# Mutating a minibinder against GemA

The target was the GemA protein from Oceanospirillaceae.

Target sequence: MTKRTLIAQIHIAKKDLGLDDDTYRQALKAATGKTSAGDMTVPELHKTIAAFKERGFKVRPGKKTGPKSRRYTKTKHGTEIGGPTQGDKIRALWLSMADDGIVRDRSEEALRNYIRKQTKGEYSAPQFCDADTASNIIERMKRWHRRAVQERSACN

Starting binder: GGMSFEEFIEDNFDELESIYREIFEEAAEENGMEDPTEEDFEDFFEDNWDAFEDAMRDLWEEAQR

Here is the predicted structure of the unmutated complex.
Amino acid sequence: MTKRTLIAQIHIAKKDLGLDDDTYRQALKAATGKTSAGDMTVPELHKTIAAFKERGFKVRPGKKTGPKSRRYTKTKHGTEIGGPTQGDKIRALWLSMADDGIVRDRSEEALRNYIRKQTKGEYSAPQFCDADTASNIIERMKRWHRRAVQERSACN
Amino acid sequence: GGMSFEEFIEDNFDELESIYREIFEEAAEENGMEDPTEEDFEDFFEDNWDAFEDAMRDLWEEAQR
Repeated sequence: MTKRTLIAQIHIAKKDLGLDDDTYRQALKAATGKTSAGDMTVPELHKTIAAFKERGFKVRPGKKTGPKSRRYTKTKHGTEIGGPTQGDKIRALWLSMADDGIVRDRSEEALRNYIRKQTKGEYSAPQFCDADTASNIIERMKRWHRRAVQERSACN
Repeated sequence: GGMSFEEFIEDNFDELESIYREIFEEAAEENGMEDPTEEDFEDFFEDNWDAFEDAMRDLWEEAQR
């Protein structure tokens, strides 16, 4: 197994065992003396996974998403390839920009107001946008984020 | 600067999806799931999106070093 595969498994284990961040990092430290999976060697990652399996970790193939299941897009363009919906991507960008201080109000209400403004009232939330509209909003937000970061660098 | 987290996700998504597909297939075999479908994988991937994002962040941080 590659290092990338082992790191992916460790994060599934964190979720499956219901570990908060402090407990998770204590478990990593107890197994290997390190607090980040990214810093571990392949043998250390295997040791960590074995420890989680002893605690009851088991990868479940999943079947809980009956009538509520989301669709993945099958394209390789931007945020549409095999991942969550474009609406979820817009939400992730909004929160990332808020963490960077670019967006002042990170609330869902503020995001909905932004979407309403950007779509001239046609859509009231990111998850309702059609694919073309969502793609345009994603690109617009990326350009806004990039400019704001560049302006901060220029001021320093 | 290095590559943004967003750019990292976009550039590496196919590889990381393939990794999660490998994990899913092993789990399906271990749990006796006969004939796992593409829909079953998509459900697994959606169910684990938060873990996927956390794994991507660790990998992105490693790539920054």

All structures and binding outcomes here were computed, and none was measured.

## The binder's two helices

The first step, Asp47Asn + Leu59Ile, left computed binding about level with the starting design, which remained the running best. The pose shifted, but both positions kept their partners. Binder residue 47 bonded to target Lys15 through its backbone, which a side-chain swap can preserve, and isoleucine lay against target Arg4 and Ile7 as leucine had.

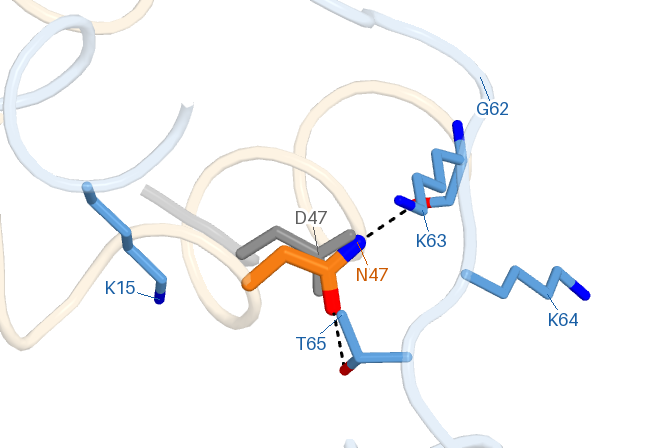
Asp47Asn near target Lys15 and Gly62 to Thr65, with the old side chain gray, the new one orange and target residues blue. Dashes in these pictures mark polar contacts in a single prediction; the description keeps to bonds found in a majority of the models.

Phe13Tyr + Asp47Asn also scored about even with the start and was dropped. Phenylalanine had rested on target Gly83, whereas tyrosine found no steady partner in a shifted pose. That contact seemed dispensable at this stage.

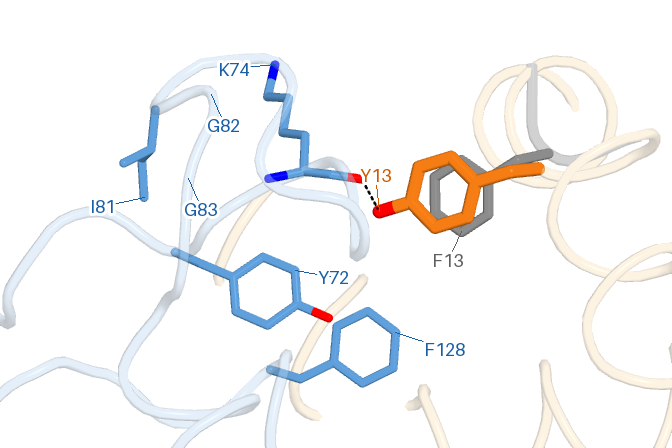
Phe13Tyr with target Tyr72, Lys74, Ile81 to Gly83 and Phe128.

Ala28Met + Ala51Asn + Asp58His was predicted to impair binding severely, and the complex could not be modelled with confidence. Binder Ala51 had fitted against target His11 and Ile12, and binder Asp58 had hydrogen-bonded to that histidine, while Ala28 only grazed the target. Larger side chains may have crowded this face.

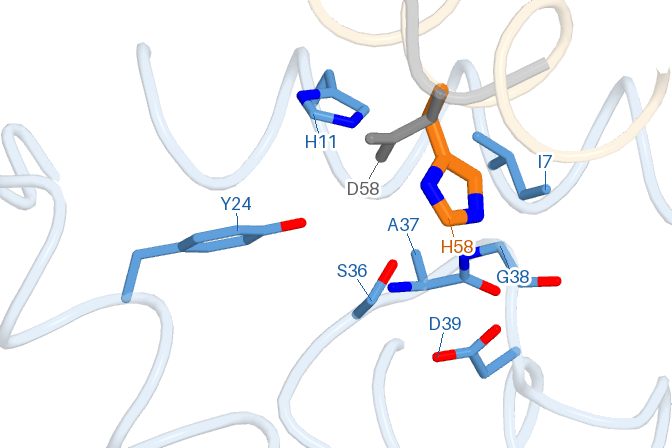
Asp58His, laid onto the earlier pose, near target Ile7, His11, Tyr24 and Ser36 to Asp39.

## The middle of binder helix 2

With Glu46Tyr + Glu53Tyr + Leu59Ile, computed binding went up sharply, and all three were carried into a new running best. The pose shifted, and position 46 exchanged target Tyr72 for Arg91 and Gln127. Position 53, previously without a steady partner, now lay against target Ala92 and Leu95 and hydrogen-bonded to Asp99 and the Ser96 backbone. Tyrosine offers a ring for such nonpolar surfaces and a hydroxyl for their polar rim. Since Ile59 kept the old contacts and had been part of a neutral pair, the tyrosines probably mattered most, though neither was tested alone.

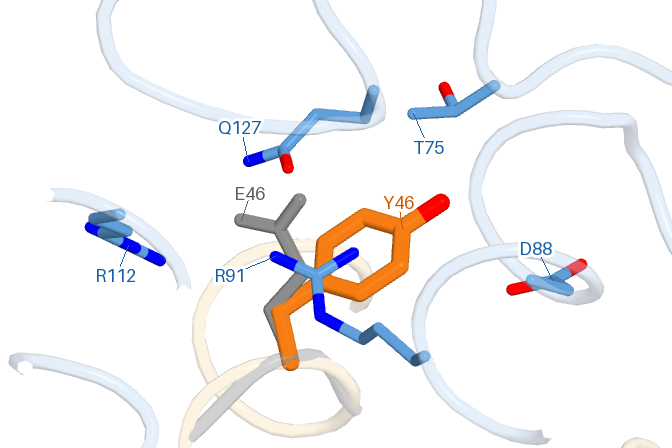
Glu46Tyr, with the old binder laid onto the new pose, near target Asp88, Arg91 and Gln127.

Glu26Asp + Asp50Lys scored below this running best. Position 26 had no steady contact either way. The charge reversal at 50 replaced a salt bridge to target Lys15 with one to Glu122, and binder Glu10 and Phe13 left target Pro84 as the pose moved. An acid probably suited the original site better.

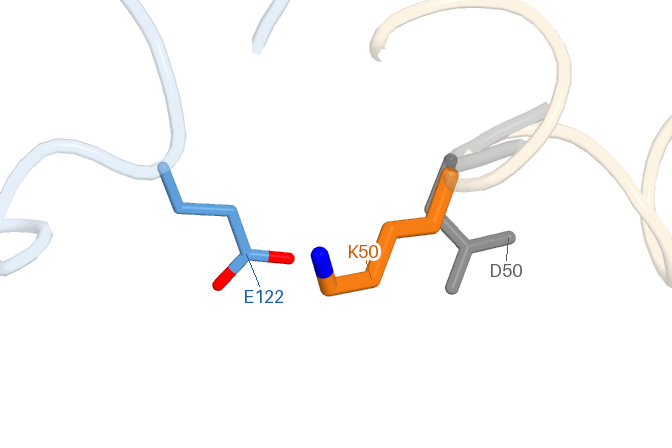
Asp50Lys and target Glu122, with the old binder laid onto the new pose.

Tyr20His + Asp47Ala + Tyr53Met was expected to be a weaker binder. Alanine preserved the backbone bond to target Lys15, but histidine only brushed target Ala8 and Ile12, which Tyr20 had covered. Methionine kept none of Tyr53's contacts, so either lost tyrosine could have been responsible.

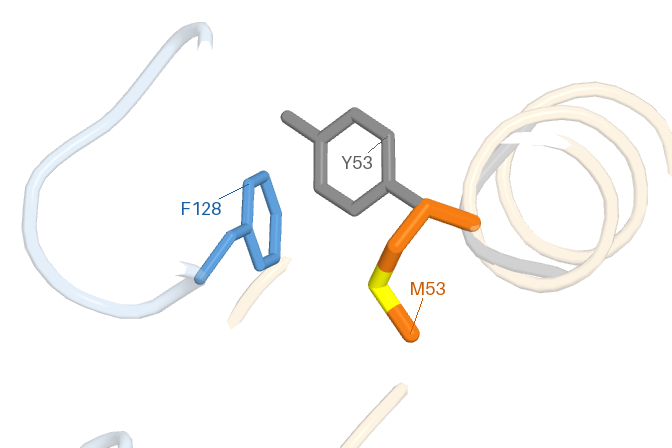
Tyr53Met and target Phe128, with the old binder laid onto the new pose.

## Around the target's first helix and Gly82 loop

Computed binding fell steeply with Asp14His + Asp54Gln + Ile59Ser. Histidine stayed beside target Gly82 but lost the hydrogen bond to the Gly83 backbone. Glutamine still touched target His11 but lacked the charge for a salt bridge with Arg106. Small, polar serine hardly reached target Arg4 and Ile7. Any of these losses may have contributed.

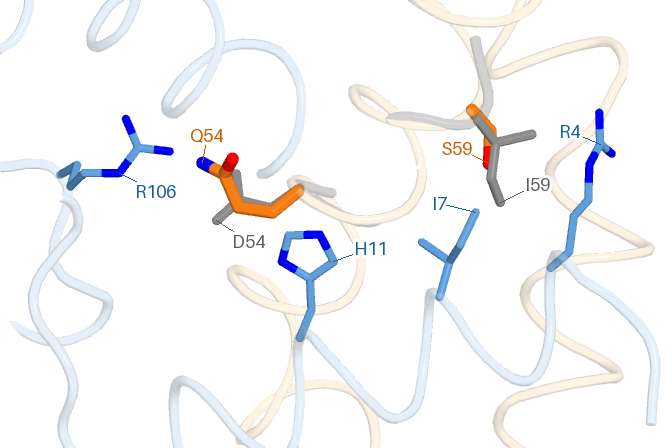
Asp54Gln and Ile59Ser with target Arg4, Ile7, His11 and Arg106.

Glu17Asp + Tyr20Arg was predicted to impair binding. Asp17 gained a hydrogen bond to target His77, but Arg20 gave up target Ala8 and Ile12, a nonpolar patch poorly suited to a charge. Binder Asn12 and Asp14 also lost their hydrogen bonds to the target.

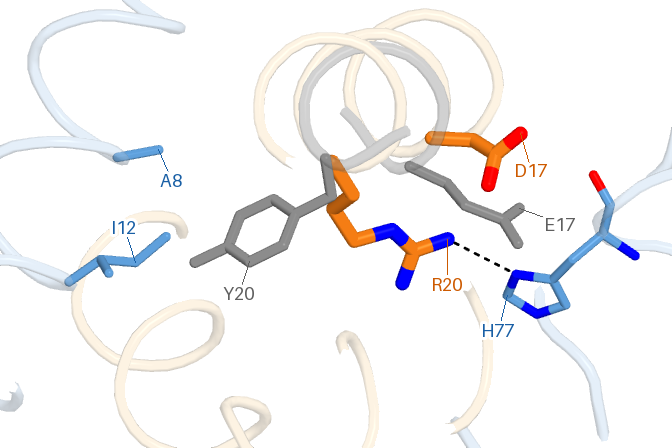
Tyr20Arg and Glu17Asp with target Ala8, Ile12 and His77.

Phe13His + Ile19Phe + Ala27Lys scored far below the running best. Histidine hydrogen-bonded to target Asp88 but left Gly83 and Pro84. Phe19 kept target Arg4 and lost Thr5, while Lys27 kept Val59 and traded Pro61 for Arg60, a like charge. The added bulk may have loosened helix 1, since binder Ile23 also came off target Ile12.

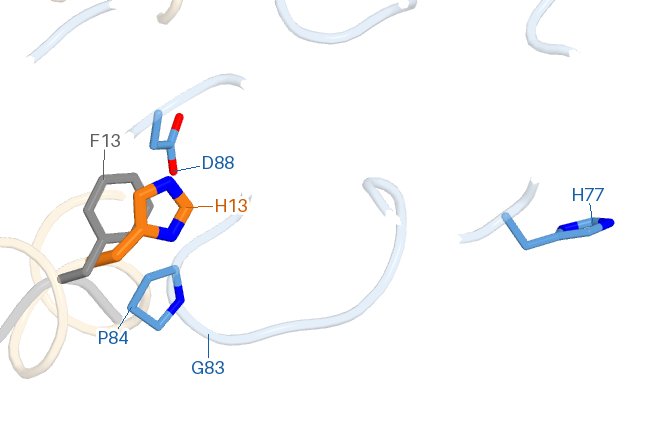
Phe13His with target His77, Gly83, Pro84 and Asp88.

## Aromatic and charged positions along both helices

Tyr46Glu + Trp49Phe lowered computed binding. The restored glutamate formed a salt bridge with target Arg91 but sat close to the like-charged Asp88. Phenylalanine retained tryptophan's contacts with target Asp88, Arg91, Ala92 and Leu95, yet had no ring NH to donate to Asp88. Both mutations thus seemed to suit that acid less well.

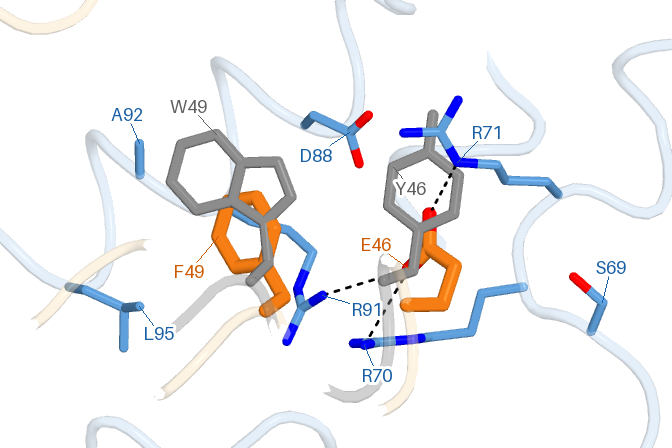
Tyr46Glu and Trp49Phe with target Asp88, Arg91, Ala92 and Leu95.

Asn12Asp + Ile23Trp + Glu39Trp was expected to be a much weaker binder, with no reliable placement on the target. Binder Asn12 had hydrogen-bonded to target Arg4, and binder Glu39 had been peripheral. Ile23 had nestled among target Thr5, Gln9, Ile12 and Val59, so an oversized tryptophan there was a plausible, unproven cause.

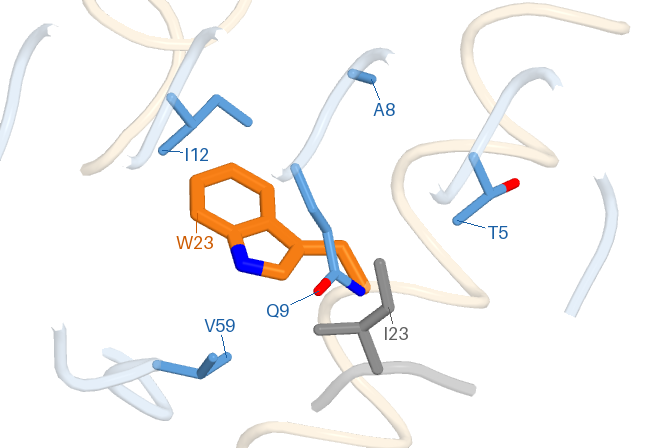
Ile23Trp with target Thr5, Ala8, Gln9, Ile12 and Val59.

Phe24Lys + Glu34Asp + Tyr53His scored below the running best, in a shifted pose. Lysine replaced ring contact on target Pro61 with hydrogen bonds to the Arg60 and Pro61 backbone, and position 34 lost a marginal contact. The shorter His53 held target Leu95 and Ser96 but missed Ala92 and Asp99, only partly standing in for tyrosine.

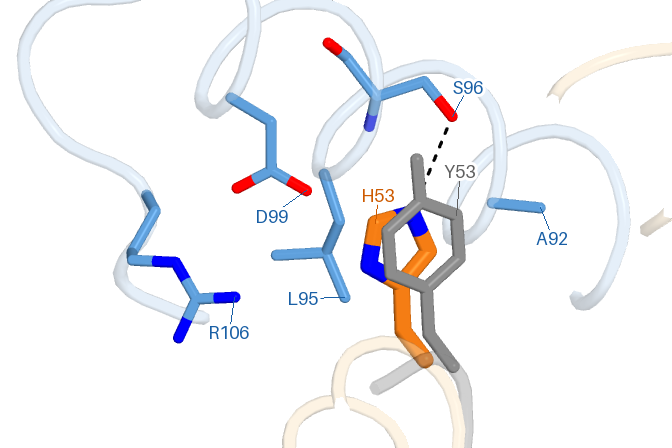
Tyr53His with target Ala92, Leu95, Ser96, Asp99 and Arg106.

For Phe45Arg + Arg57Thr, computed binding went down a long way. Threonine lost Arg57's salt bridge to target Asp99, and binder Glu10 and Phe13 left target Pro84 as the pose moved. Position 45 scarcely met the target in either form, so the contacts left its part unexplained.

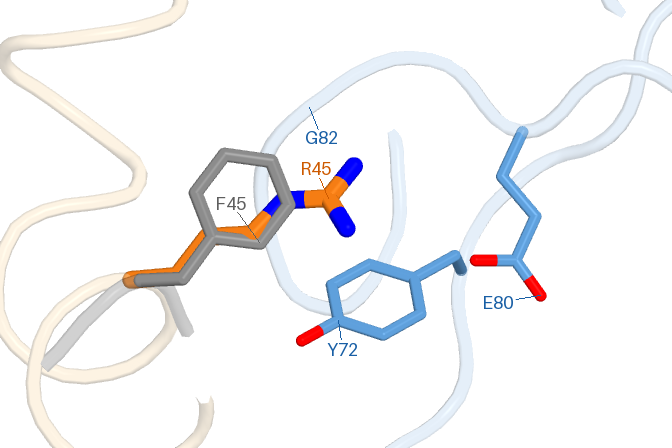
Phe45Arg, with the old binder laid onto the new pose, near target Tyr72, Glu80 and Gly82.

Asn48Phe + Asp50Tyr + Tyr53Leu was predicted to impair binding greatly, and its docking was uncertain. It put a large ring where binder Asn48 had skimmed target Ile12 and Lys15, removed the acid paired with that lysine, and took away Tyr53's hydroxyl. These effects could not be separated.

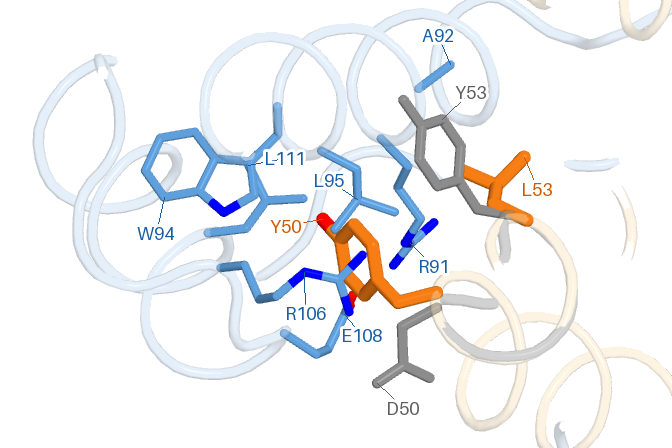
Asp50Tyr and Tyr53Leu, laid onto the earlier pose, near target Arg91, Ala92, Leu95 and Arg106.

Tyr20Phe + Tyr53Arg also scored far below the running best. Arginine might have paired with target Asp99, but in the shifted pose it merely grazed Tyr123. Phe20 lost steady contact with target Ala8 and Ile12, which could have reflected the shift as much as the missing hydroxyl.

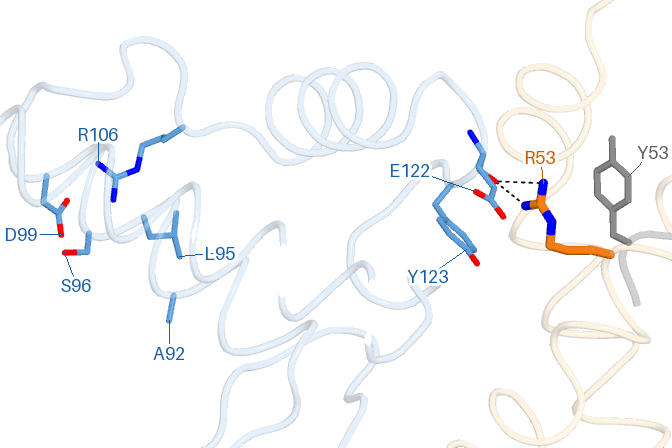
Tyr53Arg with target Ala92, Leu95, Asp99 and Tyr123.

## Beside the target's loops

Ile9Lys + Phe44Met + Trp49Ile brought a large drop in computed binding and another shift in pose. Lys9 lost a faint contact with target Ala92. Methionine reached only Val59 of the target's Val59 to Pro61 stretch, and isoleucine kept none of tryptophan's partners. Broad rings seemed better at covering these two surfaces.

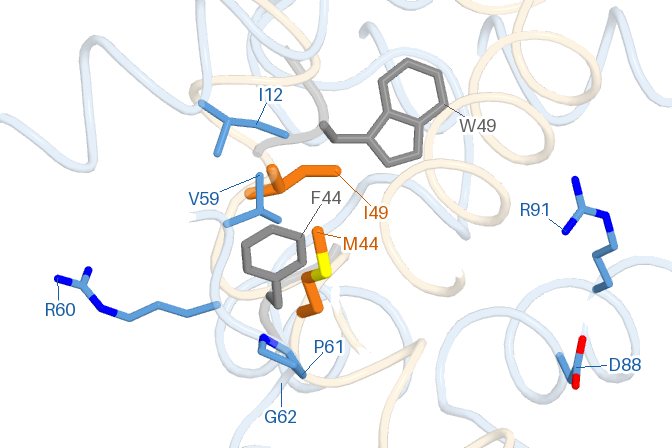
Phe44Met and Trp49Ile with target Val59 to Gly62, Asp88 and Arg91.

Asp14Gln + Asn31Asp was predicted to improve binding and became the running best. Gln14 stayed against target Gly82, and a backbone-to-backbone hydrogen bond with that glycine replaced the bond to Gly83. Asp31 touched target Pro61 just as asparagine had. A better fit to the Gly82 loop, or added negative charge near the target's basic residues, might have helped, but the contacts did not settle it.

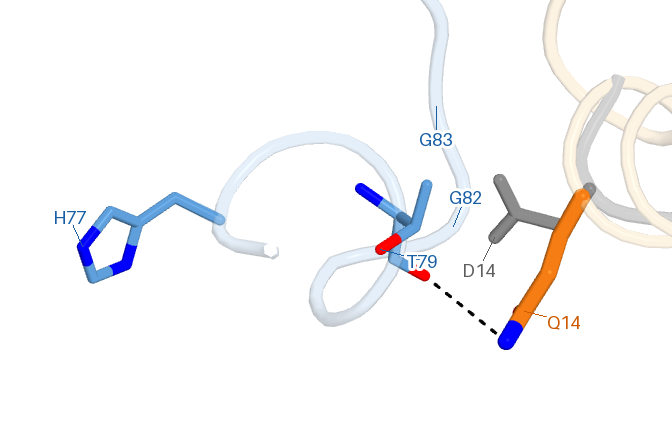
Asp14Gln with target His77, Thr79, Gly82 and Gly83.

## The complete interface

The best design carried Asp14Gln + Asn31Asp + Glu46Tyr + Glu53Tyr + Leu59Ile. It was expected to bind far more strongly than the start, with a confidently modelled interface.

Final binder: GGMSFEEFIEDNFQELESIYREIFEEAAEEDGMEDPTEEDFEDFFYDNWDAFYDAMRDIWEEAQR

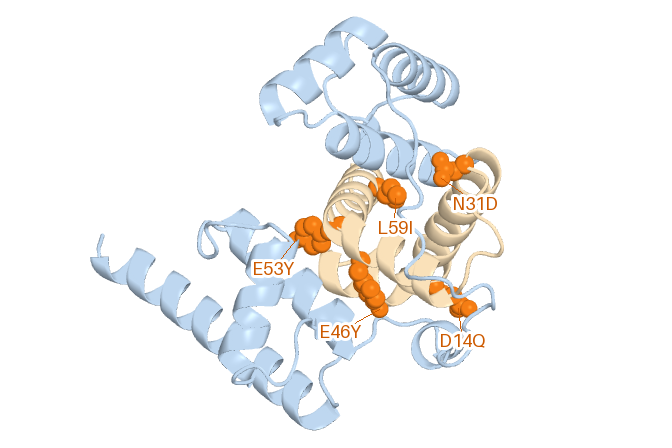
The final complex, with the target pale blue, the binder pale orange and side chains that differ from the start as orange spheres.

## What GemA favored in a binder

The predictions favored aromatic binder residues along the target helix from Asp88 to Asp99: Tyr46 against Arg91, Trp49 bonded to Asp88, and Tyr53 spanning Ala92 to Asp99. Every variant that replaced Tyr53 or Trp49 scored lower, although each carried other mutations too.

Against the target's first helix, they favored binder Tyr20, medium-sized aliphatic residues at 19, 23 and 59, and a small one at 51. Binder Phe24 and Phe44 covered the target's Val59 to Pro61 stretch, while Phe13 and Gln14 met Gly82 to Pro84. Around these lay matched charges, with binder Asp50 opposite target Lys15, binder Asp54 opposite target Arg106, and binder Arg57 opposite target Asp99.

The changes to avoid, on these predictions, were extra bulk at closely fitted binder positions such as 23 and 51, charged or small polar residues on the nonpolar patches, and removal of those salt bridges. An isolated new hydrogen bond or salt bridge generally did not compensate for lost packing.